Interviewer: The binder covers a mostly helical surface of the Vibrionaceae transcriptional regulator VspR, where leucines and valines lie among charged side chains.

The target sequence is: MNRKVPLNQWLYKALIDKEMDGFTVLELRNRLLYATVGVFNKNELRKMLYRQLYQLAERGYLEKRNNQANEKSRYFKTSAFKSVEFISAHRTNLPSAKTGLANSIQQPFIRYISQEKAQSEAELRILLGEVEEYKRVLTHFPAQSALIKPLYDKSKEYSAELLGRVNALSKLESL

The starting minibinder is: MSSSSFISDEIFGLFIRLIRIDVQQGEEEDALDLARSYLANGGNFTEKQKERLKDLIERIAERLRRKQ

The two are predicted to dock like this:
Amino acid sequence: MNRKVPLNQWLYKALIDKEMDGFTVLELRNRLLYATVGVFNKNELRKMLYRQLYQLAERGYLEKRNNQANEKSRYFKTSAFKSVEFISAHRTNLPSAKTGLANSIQQPFIRYISQEKAQSEAELRILLGEVEEYKRVLTHFPAQSALIKPLYDKSKEYSAELLGRVNALSKLESL
Amino acid sequence: MSSSSFISDEIFGLFIRLIRIDVQQGEEEDALDLARSYLANGGNFTEKQKERLKDLIERIAERLRRKQ
């Protein structure tokens, strides 16, 4: 085992960690759909997977077979796939020094934005749980409205802040 | 031509649930204020999400008119 071959992190998860073999693009997408929530929409995921699978087939790591009855091609691991050691890579390319410098600046920025967006979305899920509990308590104890309503209202005000944060971070992420 | 920056349907759904909690509490005016605020600030909503939110606003406004 002389060298390690970089593999896109999502393909690594599916092909190495989950040991998928003999799969269609749809089966691969469905396995990854939950794990890539907030990273790709369904169309972006599909396009990324097609590109990655094409590259793996071109390099001899996957074999594309057409099943006539279904029209959907299946991808099978080759002996070359089984004979190399893959490593999970966030990036599959290492650009030139000048392009690499620009990417090394842009990569931490994009990573930071993506992490902050995910954090804001997690805060929204927590906030919804709090608001639902306040509603449940108000249903059982309506006479306590004067105590609970301000907490409920403050949580709703925070939801507008979270939307603004998600909007800004999503806009920055699309640059 | 799609954008990778749009808010997911899951996250959009959480904002919708917040609006619906106000409606369930009989606070239709507050629900309208919240929903309209989301629409005004939802620059990264898809057209489907905006349409869904507009439809919800219309239904809440109708409920409020019937209470008056």

How should I take your answers?

Designer: Every structure and outcome here is a computed prediction, plausible but unverified by measurement. Each step modifies the best design so far and is compared with it.

Interviewer: Would Gln25Trp/Asn44Thr strengthen the binder's grip?

Designer: No, predicted binding stays roughly where it was, so neither replacement is kept. Gln25 rests against target Lys135, and the larger tryptophan also reaches Leu138, Lys149 and Tyr152. Thr44, like Asn44, hydrogen-bonds to target Asn167. However, binder Gln24 loses its hold on Lys135, perhaps offsetting the added packing.

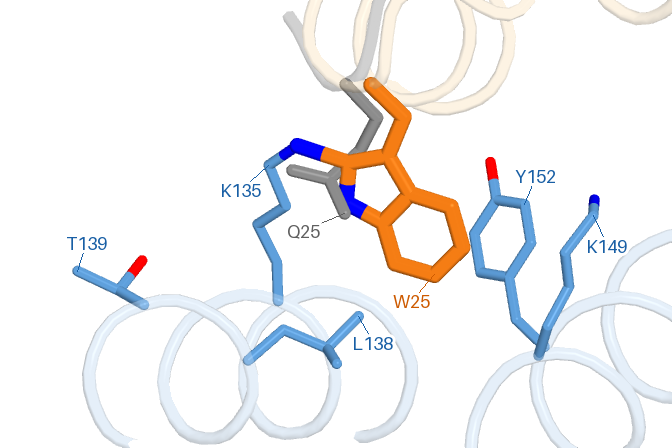
Gln25Trp, with the old side chain gray, the new one orange, and target residues including Lys135, Leu138 and Tyr152 blue. In every panel, a dashed line is a polar contact in that particular model; the discussion ignores those that don't recur across predictions.

Interviewer: Glu10Asp/Ile11Val: good idea or bad?

Designer: Neither, really. Modelled binding holds steady, and the starting design stays. The shorter Asp10 loses the salt bridge to target Arg125, while Val11 preserves packing against target Glu121. That bridge appears dispensable.

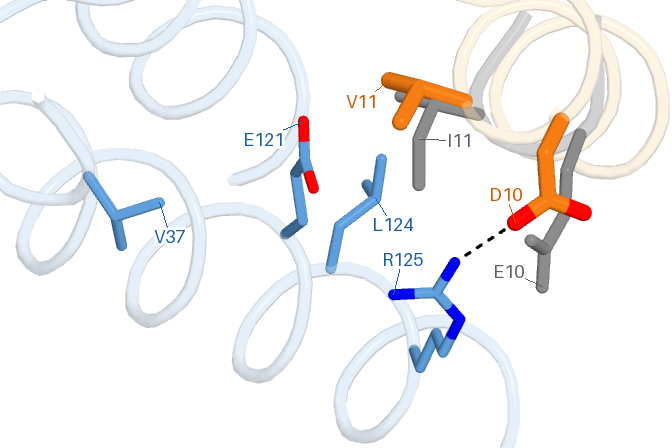
Glu10Asp/Ile11Val near target Glu121, Leu124 and Arg125.

Interviewer: What is the expected affinity change for Ser5Thr/Leu18Tyr?

Designer: A decrease. Ser5, in a loop, only grazes the target, whereas Leu18, on the binder's first helix, meets target Leu128 and Val131. A bulky, polar-tipped ring may suit that nonpolar patch poorly, though the variant cannot be placed reliably.

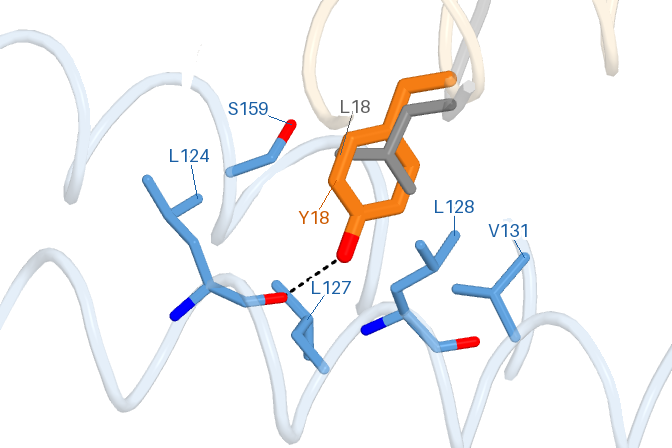
Leu18Tyr near target Leu128, Val131 and Ser159.

Interviewer: Should I expect Arg17His/Gln24Asn/Leu34Pro/Tyr38Arg to boost binding?

Designer: No, expect a steep decline. Arg17 forms a salt bridge with target Glu132, while Gln24 and Tyr38 hydrogen-bond to target Lys135 and Ser159, respectively. The new contacts are uncertain, but all those links are at risk, and proline could distort the binder's second helix.

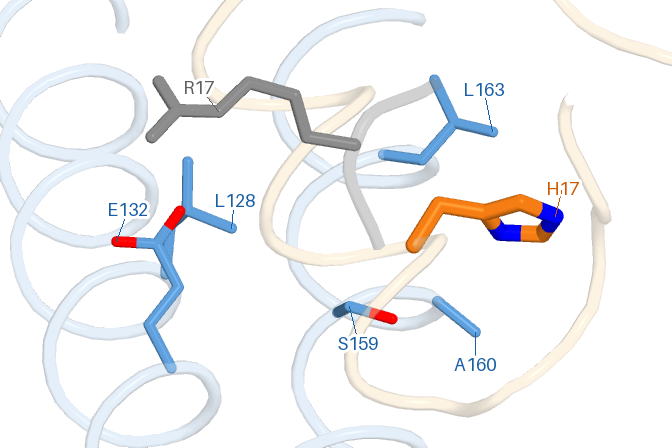
Arg17His overlaid on the earlier pose, near target Leu128 and Glu132.

Interviewer: Would Leu14Ser/Asp30Val tighten the grip?

Designer: No, the predicted grip is far weaker. Leu14 nestles against target Leu124, Arg125 and Leu128, while Asp30 is peripheral. Small, polar serine probably cannot supply that packing, although no dependable arrangement emerges to confirm it.

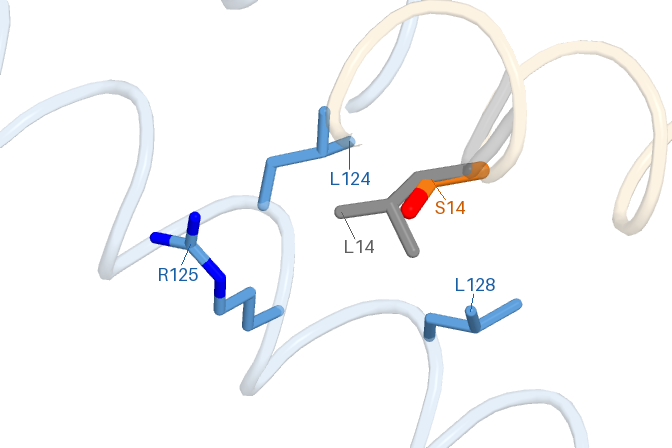
Leu14Ser overlaid on the earlier pose, near target Leu124, Arg125 and Leu128.

Interviewer: Is Ser3Asn/Asp22Gln a good idea or a bad one?

Designer: Bad; computed binding drops. Ser3 has no lasting contact, but Asp22 hydrogen-bonds to target Tyr152 and pairs with target Lys156. Glutamine removes the charge, and with its placement unresolved, I cannot tell whether it offers anything in exchange.

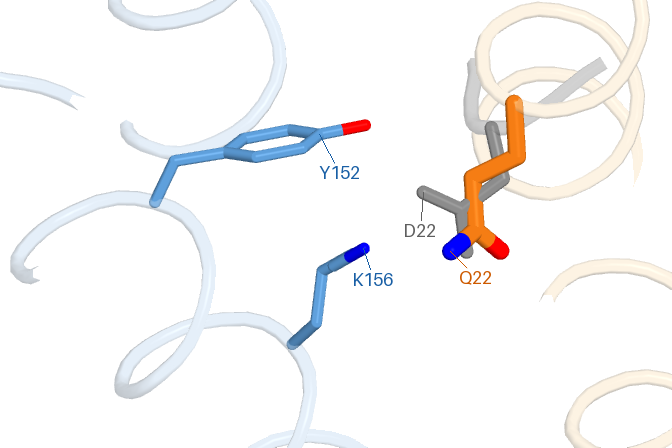
Asp22Gln near target Tyr152 and Lys156.

Interviewer: How should affinity change with Ile21Leu/Asp22Ala?

Designer: It is predicted to fall. Ile21 sits among target Val131, Glu132, Lys135 and Tyr152. Leucine branches differently, and alanine gives up Asp22's polar links while offering little packing surface. Either could matter; the new geometry is unclear.

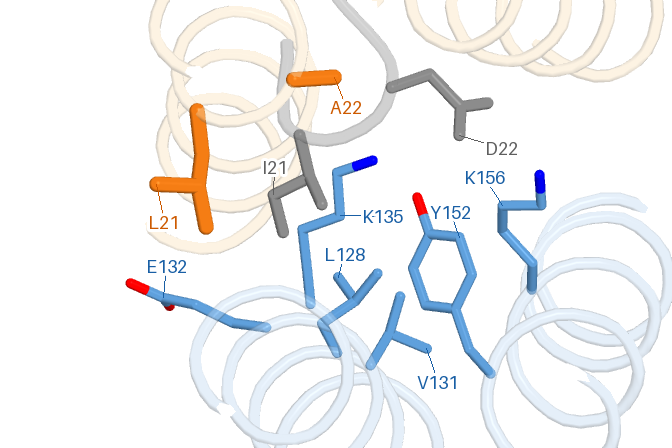
Ile21Leu/Asp22Ala near target Val131, Tyr152 and Lys156.

Interviewer: Should I expect a boost from Ser5Thr/Leu18Ala?

Designer: No, expect a large decline, with no well-defined complex. The earlier tyrosine variant shares Ser5Thr and suffers less, so alanine looks the costlier replacement for Leu18. It is probably too short to cover target Leu128 and Val131.

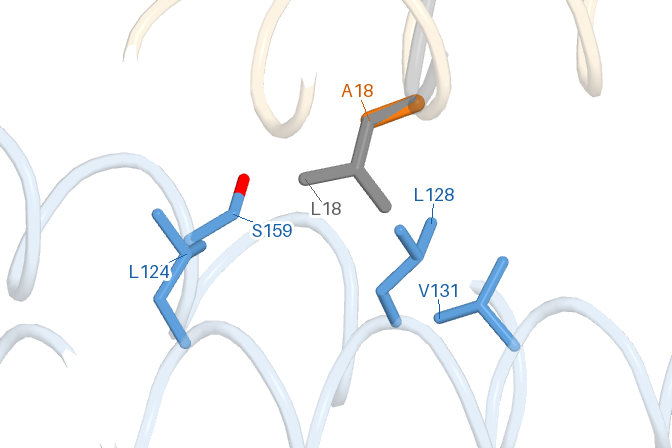
Leu18Ala overlaid on the earlier pose, near target Leu128 and Val131.

Interviewer: Would Ile11His/Leu14Gly/Leu18Phe/Glu27Asp strengthen binding?

Designer: No, modelled binding weakens greatly. Glu27 hardly reaches the target, but the other three form a nonpolar stripe running from target Glu121 to Val131. Glycine may leave a gap and loosen the helix, and the rings may fit badly. Without a trustworthy structure, that remains inference.

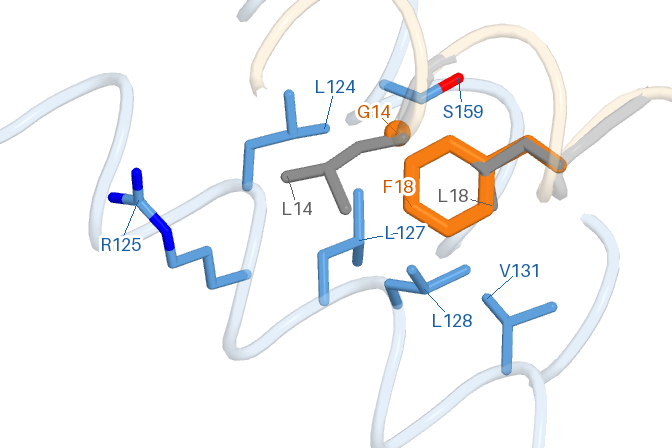
Leu14Gly/Leu18Phe overlaid on the earlier pose, near target Leu124, Leu128 and Val131.

Interviewer: Leu14Thr/Ile21Trp/Tyr38Asn/Gly42Ser: good or bad for binding?

Designer: Bad; predicted affinity falls sharply, and the binder's position is uncertain. Side chains shrink where Leu14 meets target Leu124 and Tyr38 meets target Leu163, while tryptophan may crowd Ile21's site. Gly42 only brushes target Asn167. No single replacement can be blamed.

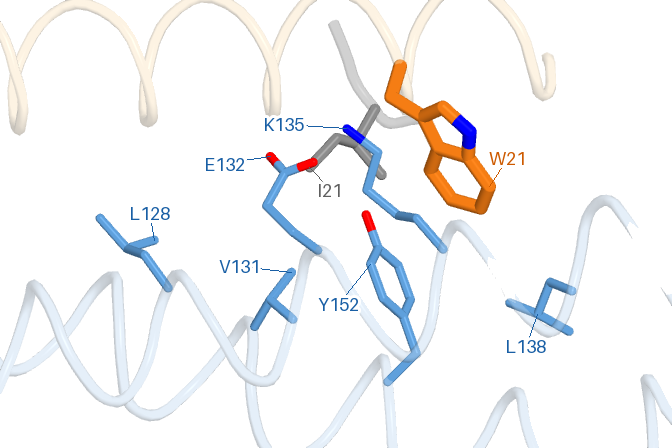
Ile21Trp near target Val131, Glu132, Lys135 and Tyr152.

Interviewer: What affinity change is expected for Phe15Tyr/Arg17Glu/Tyr38Phe/Asn44Asp?

Designer: A large decrease. The new contacts are unresolved, but Glu17 could repel target Glu132. Tyr15 brings a hydroxyl toward target Leu124 and Leu163, Phe38 lacks the hydroxyl for target Ser159, and Asp44 may forfeit a hydrogen bond to target Asn167's backbone.

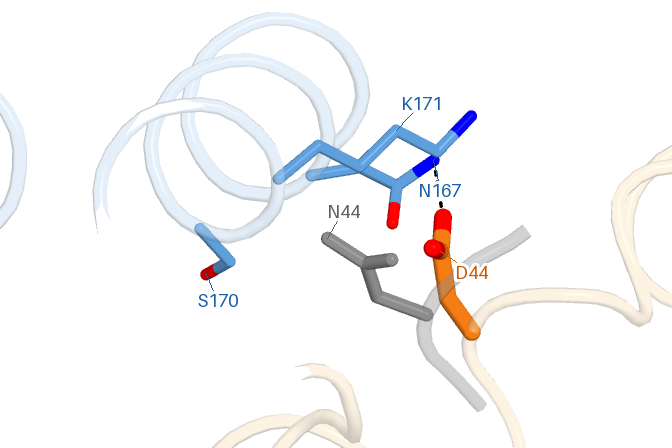
Asn44Asp near target Asn167, Ser170 and Lys171.

Interviewer: Is Arg17Ala/Leu34Gln likely to boost binding?

Designer: No, expect a severe drop. Alanine cannot reproduce Arg17's packing against target Leu128 or its bridge to target Glu132. Leu34 scarcely meets the target, though polar glutamine might disturb the binder's own fold. The model settles on no clear arrangement.

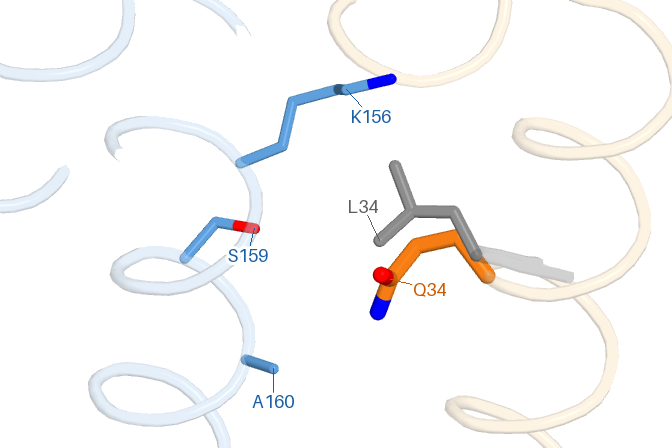
Leu34Gln overlaid on the earlier pose, near target Lys156, Ser159 and Ala160.

Interviewer: Would Ser3Tyr/Ile7Tyr/Arg17Ile/Asp22Trp improve the grip?

Designer: No, the computed grip is much weaker. Arg17's charge disappears again, and large rings replace Ile7, beside target Val166, and Asp22, beside target Lys156. Ser3 has no stable partner to lose. Crowding is plausible, but the variant's placement is too doubtful to say.

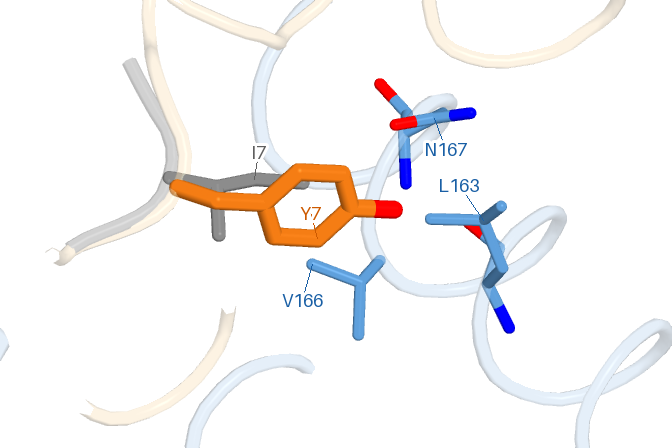
Ile7Tyr overlaid on the earlier pose, near target Leu163, Val166 and Asn167.

Interviewer: Asp22Met/Gln25Met: good idea or bad?

Designer: Good; predicted affinity rises greatly, making this the best design so far. Met22 trades aspartate's polar links for packing against target Tyr34 and Lys156. Met25 keeps contact with target Lys135 and adds Leu138 and Tyr152. Flexible, nonpolar methionine plausibly suits these rings and lysine stems.

The binder also shifts. Its Leu18 leaves target Val131 and gains Ser159, and its Glu27 now hydrogen-bonds to target Tyr152. Its Phe15 loses target Leu124, and its Tyr38 loses the bond to Ser159. The credit belongs to both replacements together.

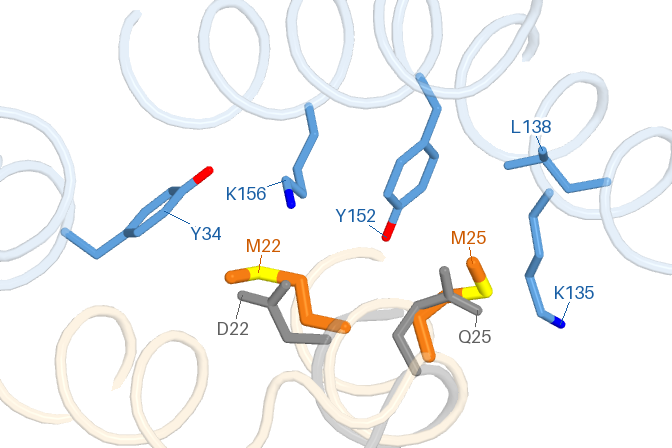
Asp22Met/Gln25Met near target Tyr34, Leu138, Tyr152 and Lys156, with the old binder overlaid on the new pose.

Interviewer: What is the expected affinity change for Leu18Phe/Met25Arg/Leu34Tyr/Asn41Asp?

Designer: A large decrease, so the methionine design stays. In it, Leu18 lies against target Ser159 and Ala160, and binder Leu34 against target Tyr34, Val37 and Ala160, where rings may not fit. Arg25 could repel target Lys135, and Asp41 could lose Asn41's bond to target Val37's backbone. The resulting contacts are uncertain.

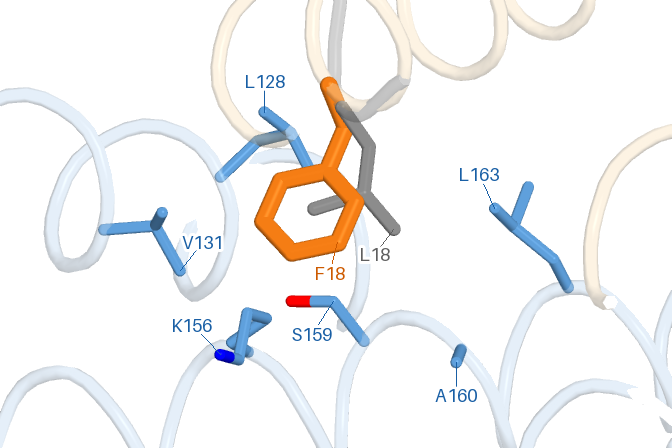
Leu18Phe overlaid on the earlier pose, near target Ser159, Ala160 and Leu163.

Interviewer: Should I expect Glu10Asp/Ile11Thr/Leu14Met/Tyr38His to boost binding?

Designer: Yes, a boost is predicted, and all four carry forward. Thr11 adds a hydrogen bond to target Glu121, which Met14 also reaches while keeping leucine's partners. His38 packs less widely than tyrosine, but retains target Leu163 and hydrogen-bonds to target Asn167. Together these gains apparently outweigh losing Glu10's bridge to target Arg125 and Ile21's contact with target Lys135.

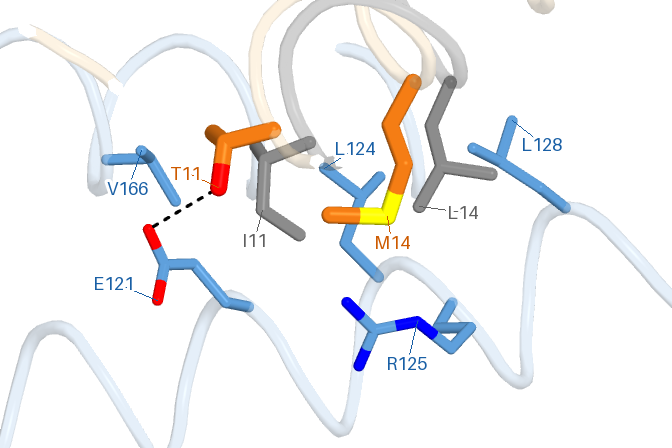
Ile11Thr/Leu14Met near target Glu121, Leu124, Arg125 and Leu128.

Interviewer: Which design is best overall?

Designer: The one carrying Glu10Asp/Ile11Thr/Leu14Met/Asp22Met/Gln25Met/Tyr38His. It has a confidently modelled interface and is predicted to bind far better than the start.

Its sequence is: MSSSSFISDDTFGMFIRLIRIMVQMGEEEDALDLARSHLANGGNFTEKQKERLKDLIERIAERLRRKQ

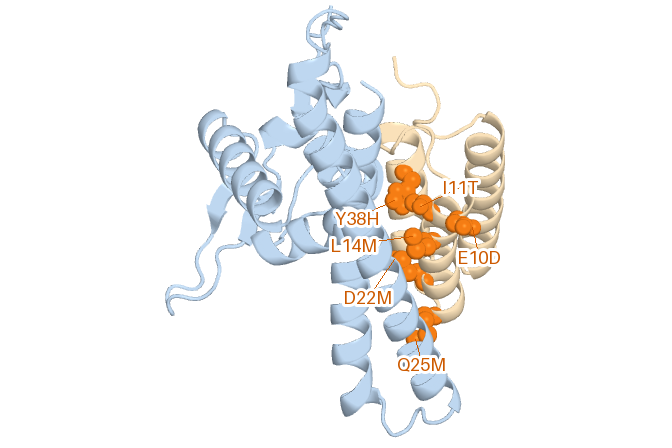
The final complex, with the target pale blue, the binder pale orange and side chains that differ from the start as orange spheres.

Interviewer: What does this target want from a binder?

Designer: The predictions favor a nonpolar helix face, with Met14, Phe15, Leu18 and Ile21 covering target Leu124, Leu128, Val131 and Leu163. Flexible methionines at binder positions 22 and 25 extend it toward target Tyr34 and Tyr152.

Around that face, they favor positive Arg17 opposite target Glu132, and hydrogen-bonding Thr11 and His38 opposite target Glu121 and Asn167. Binder Glu29, Asp30 and Asp33 also pair with target Arg31, although no step isolates their value.

They disfavor variants that shrink position 14, put alanine or a ring at 18, or remove the positive charge at 17. Those replacements always come with others, so each warning is an inference.